# A nanobody against a phage head-tail connector protein

The target was a phage gp6-like head-tail connector protein from Weissella, possibly a single domain of it. The site comprised several helices, rich in acidic residues, and neighbouring loops.

Target sequence: MEYKELSEPTDALALLKMLKKRLHIFHDEEDEMLKDILDASVEVVTQFTGVTNLENATYRNLILTRAMYVFNDQAEFFFENYRTEINDLALMDGGEHVAEQKTANA

Starting nanobody: QVQLQESGGGLVQAGGSLRLSCAASGQTSSLKTMGWFRQAPGKEREFVALIILRLGSTYYADSVQGRFTISRDNAETTVYLQMNSLKPEDTAVYYCAAAKRIVPTTEDDFDYWGQGTQVTVSS

In silico complex, binder last:
Amino acid sequence: MEYKELSEPTDALALLKMLKKRLHIFHDEEDEMLKDILDASVEVVTQFTGVTNLENATYRNLILTRAMYVFNDQAEFFFENYRTEINDLALMDGGEHVAEQKTANA
Amino acid sequence: QVQLQESGGGLVQAGGSLRLSCAASGQTSSLKTMGWFRQAPGKEREFVALIILRLGSTYYADSVQGRFTISRDNAETTVYLQMNSLKPEDTAVYYCAAAKRIVPTTEDDFDYWGQGTQVTVSS
């Protein structure tokens, strides 16, 4: 399956569709909760990596993965399990972002 | 609350260009995504473009991809829609919209709307 542009007017980012597919949810009744989780996951992954480019597949995958962890009530394990991917992405985008995140924790 | 004011609409020949502006005022720190919709006579309002303000990421309806560009002024909460290679089918009232959500997926996710500006593309 080729991933194309986010061309659907009402699902411009496709993040919700991708998340629902990973969670095997085929109805719309939880969409507001899932969008809240996605919003938070965008903020968290952006803060950890310094990346803002949703066309970056690793960045997008980290957002979706964090959202899955939150949905499954396992948010506390996300960073530990994905530390290598987070650090690698942050270094490719720029090493100073990783250092700033670690020092700005308060 | 937030108020949105569109400007820049008008009459243009097919193949021409226009630039729309949308200025947001009020409690704009709550805004996460801004975009443009349009409604042609006798048709449903449709999505045109959006920009996620924190990320700078942009998305476009297929019908305008490659011809329209959404952008923003970093100093103010103002977004622009540069419309190039205009066609008569682009004739519509263009509405600016803003959302407090990063991931809007439906029209109902947009919390604030402008009054619209008319764009008319003549052949």

Numbering runs sequentially along each chain and follows no antibody scheme. All structures and outcomes were computed predictions, untested by experiment.

## CDR2 and CDR3 across the site

The first candidate combined I52W, R54K, R101V and P104L. Binder Arg54 had formed a salt bridge with target Glu43, and binder Arg101 with target Glu32, Asp36 and Asp39, while Ile52 and Pro104 only grazed the target. The mutations left the predicted hold far looser than the starting design's. No reliable pose emerged; losing the Arg101 charge was one plausible cause.

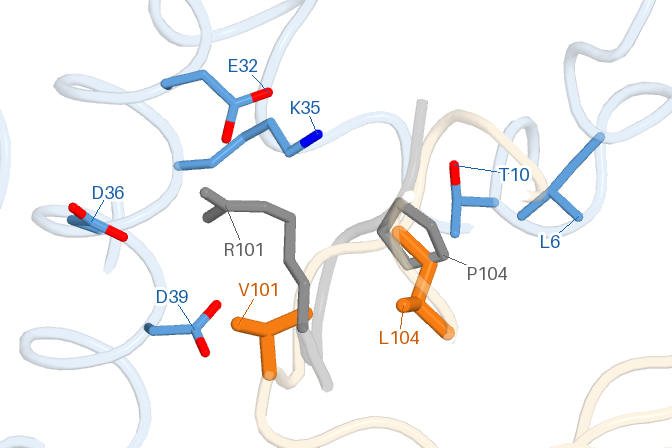
R101V and P104L are shown with old side chains gray, new ones orange and target residues, including Glu32, Asp36 and Asp39, blue. These views use one predicted model apiece and draw its polar contacts as dashes; a bond that most other predictions lack is treated as absent in the text.

T106N changed a CDR3 threonine with no lasting target contact. This binder was predicted to bind about as strongly as the working design, still the starting sequence. The asparagine lay against target Tyr3 and Glu5, apparently adding little, and was not kept.

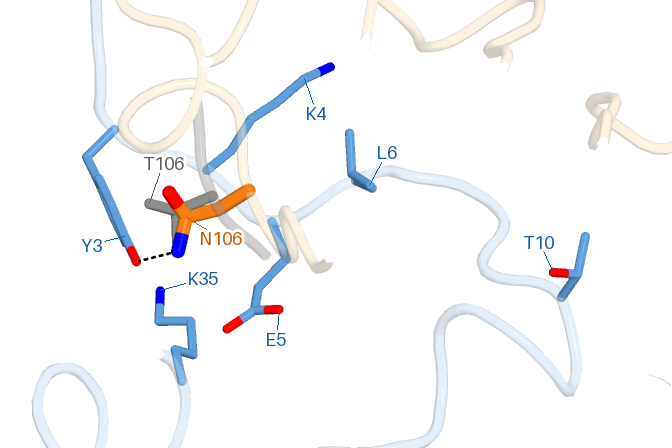
T106N is shown near target Tyr3, Lys4 and Glu5.

L55V, Y59L, T105M and D109N came together. Binder Leu55 had rested on target Val42, Thr52 and Leu54, and binder Tyr59 on target Ala12 and Leu13. Binder Thr105 and Asp109 had held target Lys35 by a hydrogen bond and a salt bridge. For predicted binding, the set made the nanobody far inferior to the working design. It could not be placed reliably, and no single mutation could be blamed.

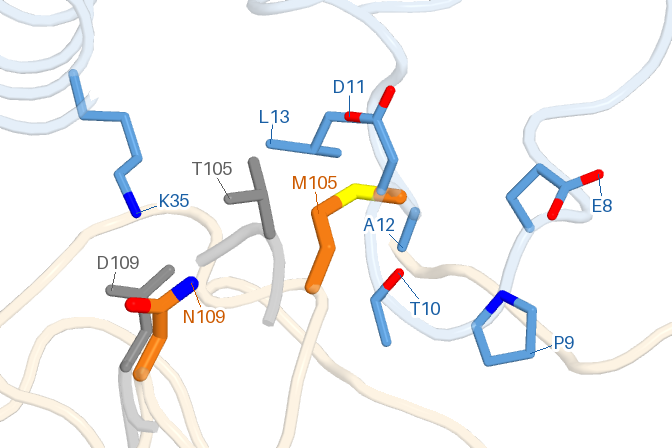
T105M and D109N are overlaid on the earlier pose near target Ala12, Leu13 and Lys35.

Next came L50F, R54Y, Y59R and I102H. Binder Leu50 had lacked a steady partner, Arg54 and Tyr59 sat as before, and binder Ile102 lay across target Asp39, Val42 and Glu43. With these mutations, the binder was expected to underperform the working design. The histidine gained a hydrogen bond to target Glu43, but the salt bridge to that residue vanished, as did position 59's packing. The losses probably outweighed the gain.

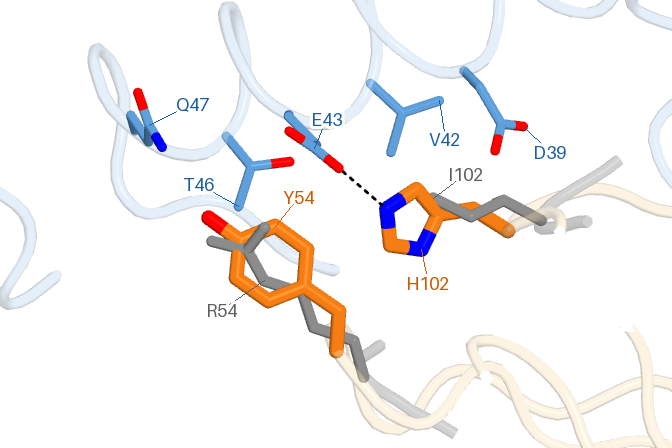
I102H and R54Y are shown beside target Asp39, Val42, Glu43 and Thr46.

I52D altered the isoleucine that brushed target Leu54. The computed verdict was a large loss. No dependable pose remained, perhaps because a carboxylate is costly to strip of water beside a leucine.

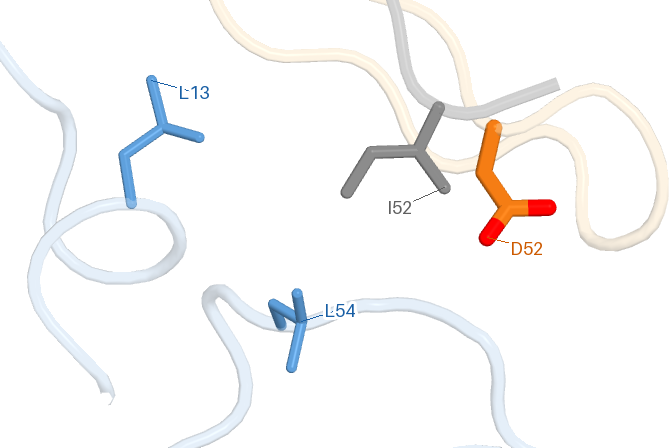
I52D is shown near target Leu13 and Leu54.

Y59N, V103I, T106R and D108P followed. Binder Tyr59 had covered target Ala12 and Leu13, and binder Val103 had touched target Leu15 and bonded through its backbone to target Asp39. Binder Thr106 and Asp108 had no steady partners. The mutations tightened the predicted hold, and this became the working design.

The asparagine hydrogen-bonded to target Thr10, and the isoleucine kept the backbone bond. The arginine reached target Tyr3, Glu5 and Asp28, and the proline also met Tyr3. Wider coverage of the target's N-terminal loop may have helped, though no mutation could be credited alone.

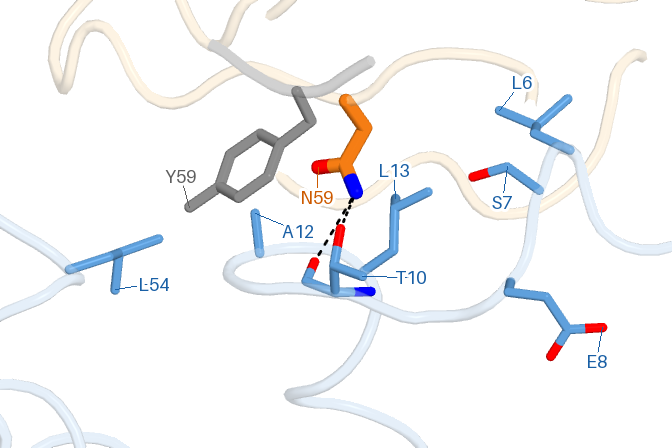
Y59N is shown among target Thr10, Ala12 and Leu13.

## The charged helix and the interface rim

D109S changed the aspartate that paired with target Lys35 while lying near the like-charged target Glu32. This binder was predicted to bind far more weakly than the working design. It had no trustworthy pose, suggesting that the salt bridge mattered more than the repulsion.

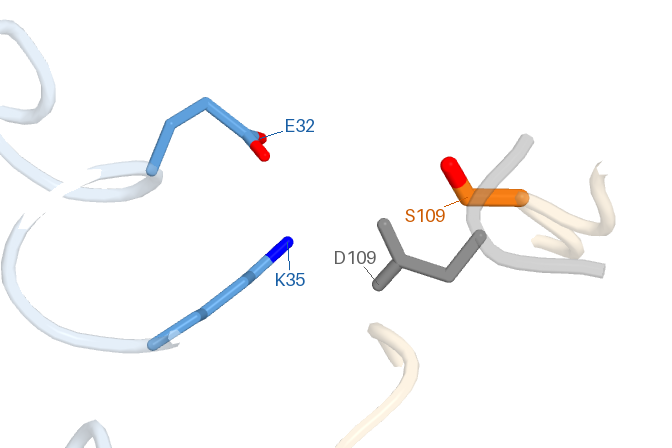
D109S is shown beside target Glu32 and Lys35.

R54S replaced the arginine that paired with target Glu43 and leaned on target Thr46. In modelled binding, it made the nanobody superior to the working design, and it was kept. The serine merely skimmed target Thr52, while binder Asn59 gained hydrogen bonds to target Asp11. The salt bridge was evidently dispensable, and a smaller residue may have let CDR2 settle differently.

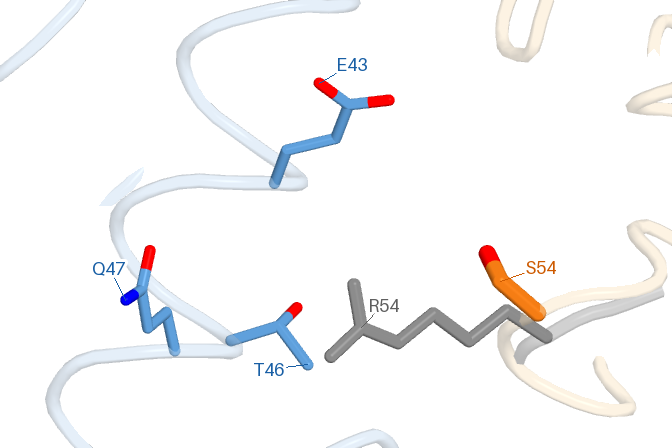
R54S is shown near target Glu43, Thr46 and Gln47.

L31I changed a CDR1 leucine without a steady target partner. With it in place, the binder was predicted roughly to match the working design. Isoleucine found no partner either, which probably explained the result, and it was not adopted.

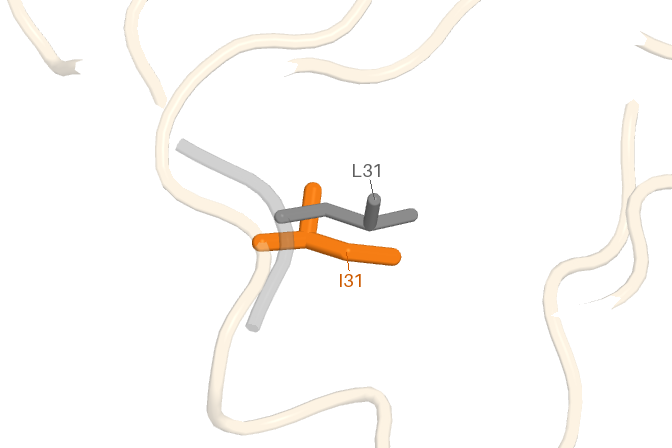
L31I is shown with no target residue near enough to draw.

## CDR3 and its neighbours along the helices

R101W replaced the arginine that now bridged target Glu32 and Asp36 and lay against target Lys35. The prediction was a large loss against the working design. Tryptophan touched all three, but neutral bulk apparently could not replace the charge pairing.

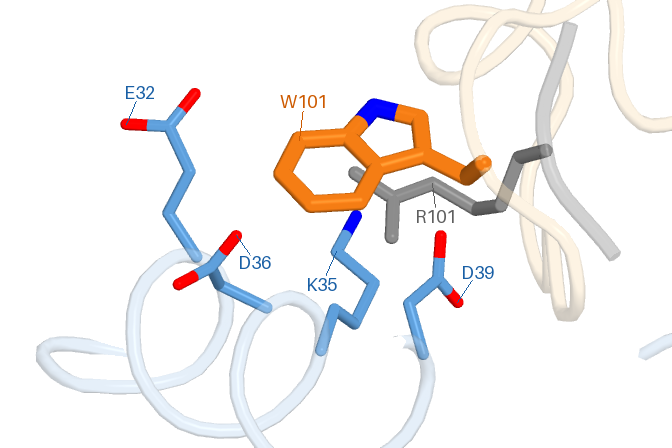
R101W is shown against target Glu32, Lys35, Asp36 and Asp39.

L55F, I102P, R106G and D109K were combined. Binder Leu55 and Ile102 had shared target Val42, with the Ile102 backbone bonded to target Asp39. Binder Arg106 and Asp109 had paired with target Glu32 and Lys35, respectively. The mutations left the modelled hold far looser than the working design's, with no reliable pose. Proline lacks a backbone amide hydrogen, and lysine would be expected to repel target Lys35, so either could have contributed.

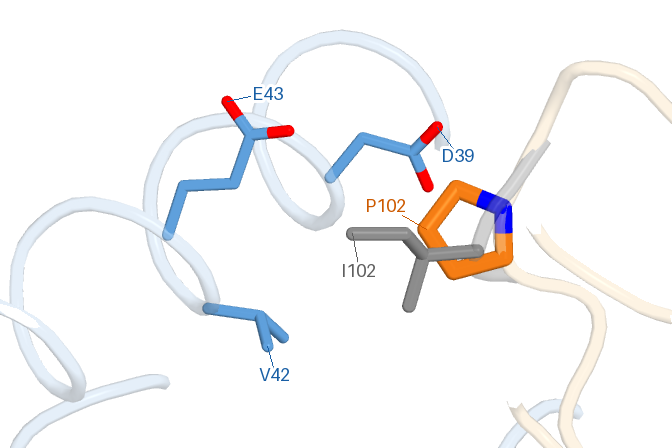
I102P is overlaid on the earlier pose beside target Asp39, Val42 and Glu43.

I103V reverted an isoleucine that nestled against target Ala12, Lys35 and Leu38 and bonded through its backbone to target Asp39. This binder was computed to bind about as strongly as the working design. Valine preserved those contacts, so the extra carbon seemed unimportant. The working design kept isoleucine.

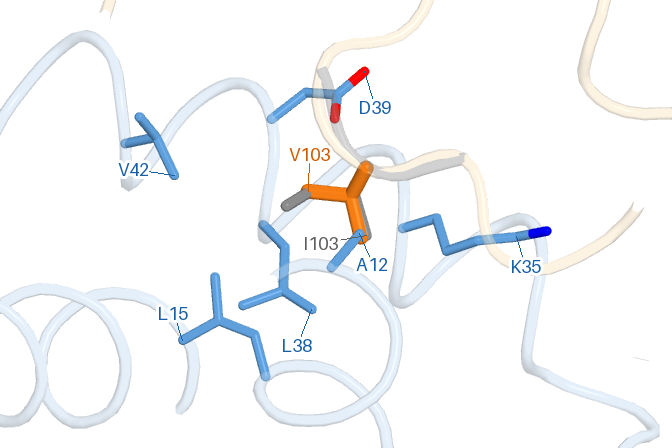
I103V is shown among target Ala12, Lys35, Leu38 and Asp39.

P104A changed a proline in glancing contact with target Leu6 and Ala12. For predicted binding, it made the nanobody superior to the working design, and it was carried forward. Alanine touched the same residues just as lightly, so its contacts did not explain the gain. Freeing the backbone from the proline ring was one possibility.

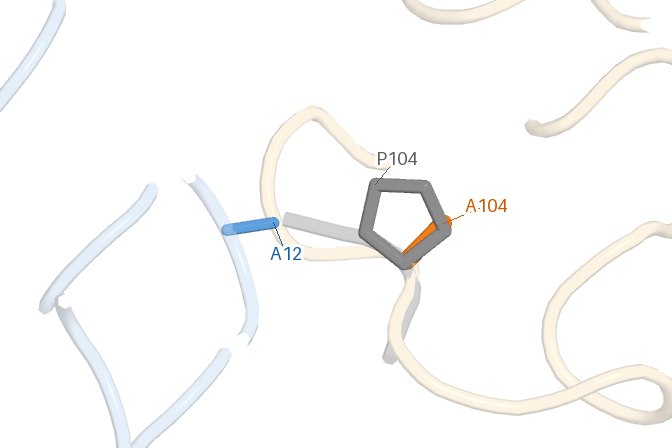
P104A is shown near target Ala12.

R101T altered the arginine still paired with target Glu32 and Asp36. With threonine there, the binder was predicted to underperform the working design. It hydrogen-bonded to target Asp39, but both salt bridges went, along with some packing by binder Ile102 and Ile103. Threonine probably lacked the necessary reach and charge.

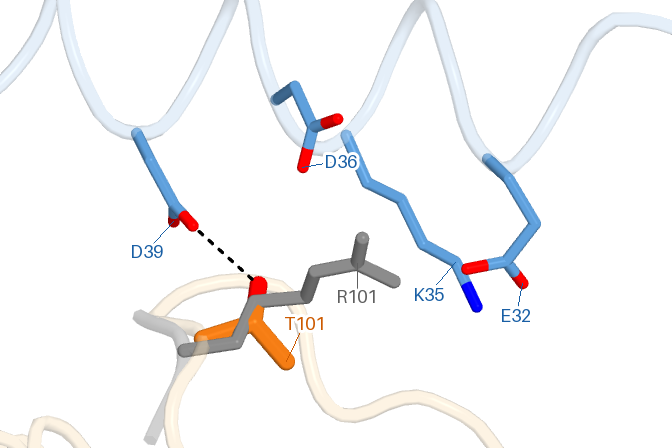
R101T is shown beside target Glu32, Asp36 and Asp39.

D109S was tried on the updated working design, whose aspartate still paired with target Lys35. The computed verdict was again a large loss. No credible pose emerged, reinforcing the inference that this salt bridge anchored CDR3.

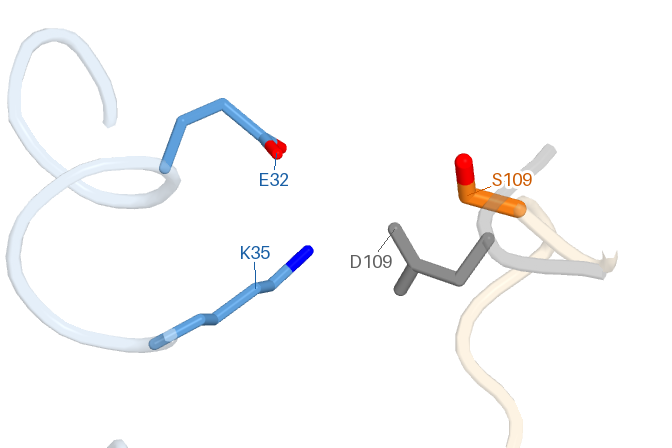
D109S is overlaid on the earlier pose near target Glu32 and Lys35.

S57V, K100N, R101H and A104M came together. Binder Ser57 had hydrogen-bonded to target Asp11, binder Arg101 had held its two salt bridges, and Lys100 and Ala104 had scarcely reached the target. The set left the predicted hold far looser than the working design's. The pose changed, with valine on target Thr52, methionine on target Leu54 and histidine hydrogen-bonded to target Glu32 and Asp39. Histidine is mostly neutral, so lost charge may again have contributed.

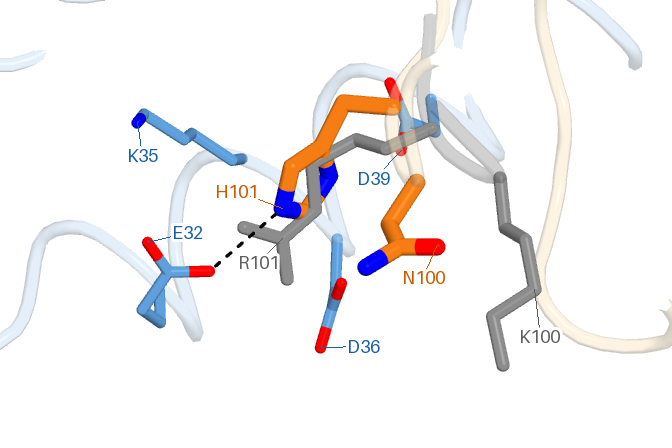
R101H and K100N are shown near target Glu32, Lys35, Asp36 and Asp39.

## The whole interface

The best design carried R54S, Y59N, V103I, P104A, T106R and D108P. It was predicted to bind far better than the start, with a confidently modelled interface.

Final nanobody: QVQLQESGGGLVQAGGSLRLSCAASGQTSSLKTMGWFRQAPGKEREFVALIILSLGSTNYADSVQGRFTISRDNAETTVYLQMNSLKPEDTAVYYCAAAKRIIATREPDFDYWGQGTQVTVSS

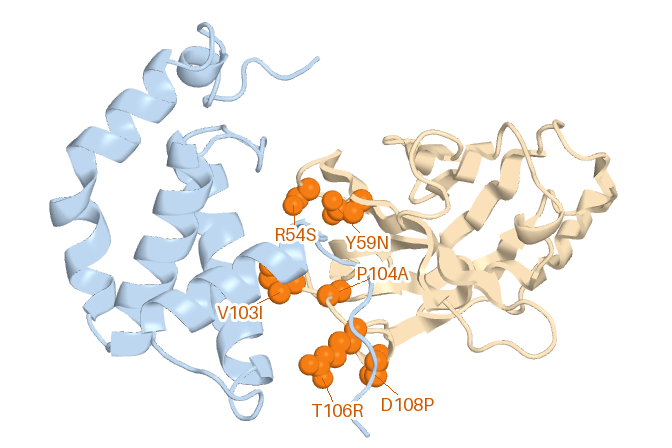
The final complex is shown with the target pale blue, the binder pale orange and mutated side chains as orange spheres.

The predictions favored a CDR3 that complemented the charged helix: a long, positive Arg101 facing target Glu32 and Asp36, and an acidic Asp109 facing target Lys35. Binder positions 102 and 103 supplied aliphatic packing and backbone bonds to target Asp39, with isoleucine or valine serving at 103, and alanine was preferred to proline at 104. In CDR2, Leu55 supplied nonpolar packing, and a small serine was preferred to arginine at 54. Binder Asn59, Arg106 and Pro108 engaged the target's N-terminal stretch, though they were supported only as a group.

The predictions disfavored removing the charge at binder position 101 or 109 and placing aspartate at 52. Proline at 102 was also suspect, although never tried alone.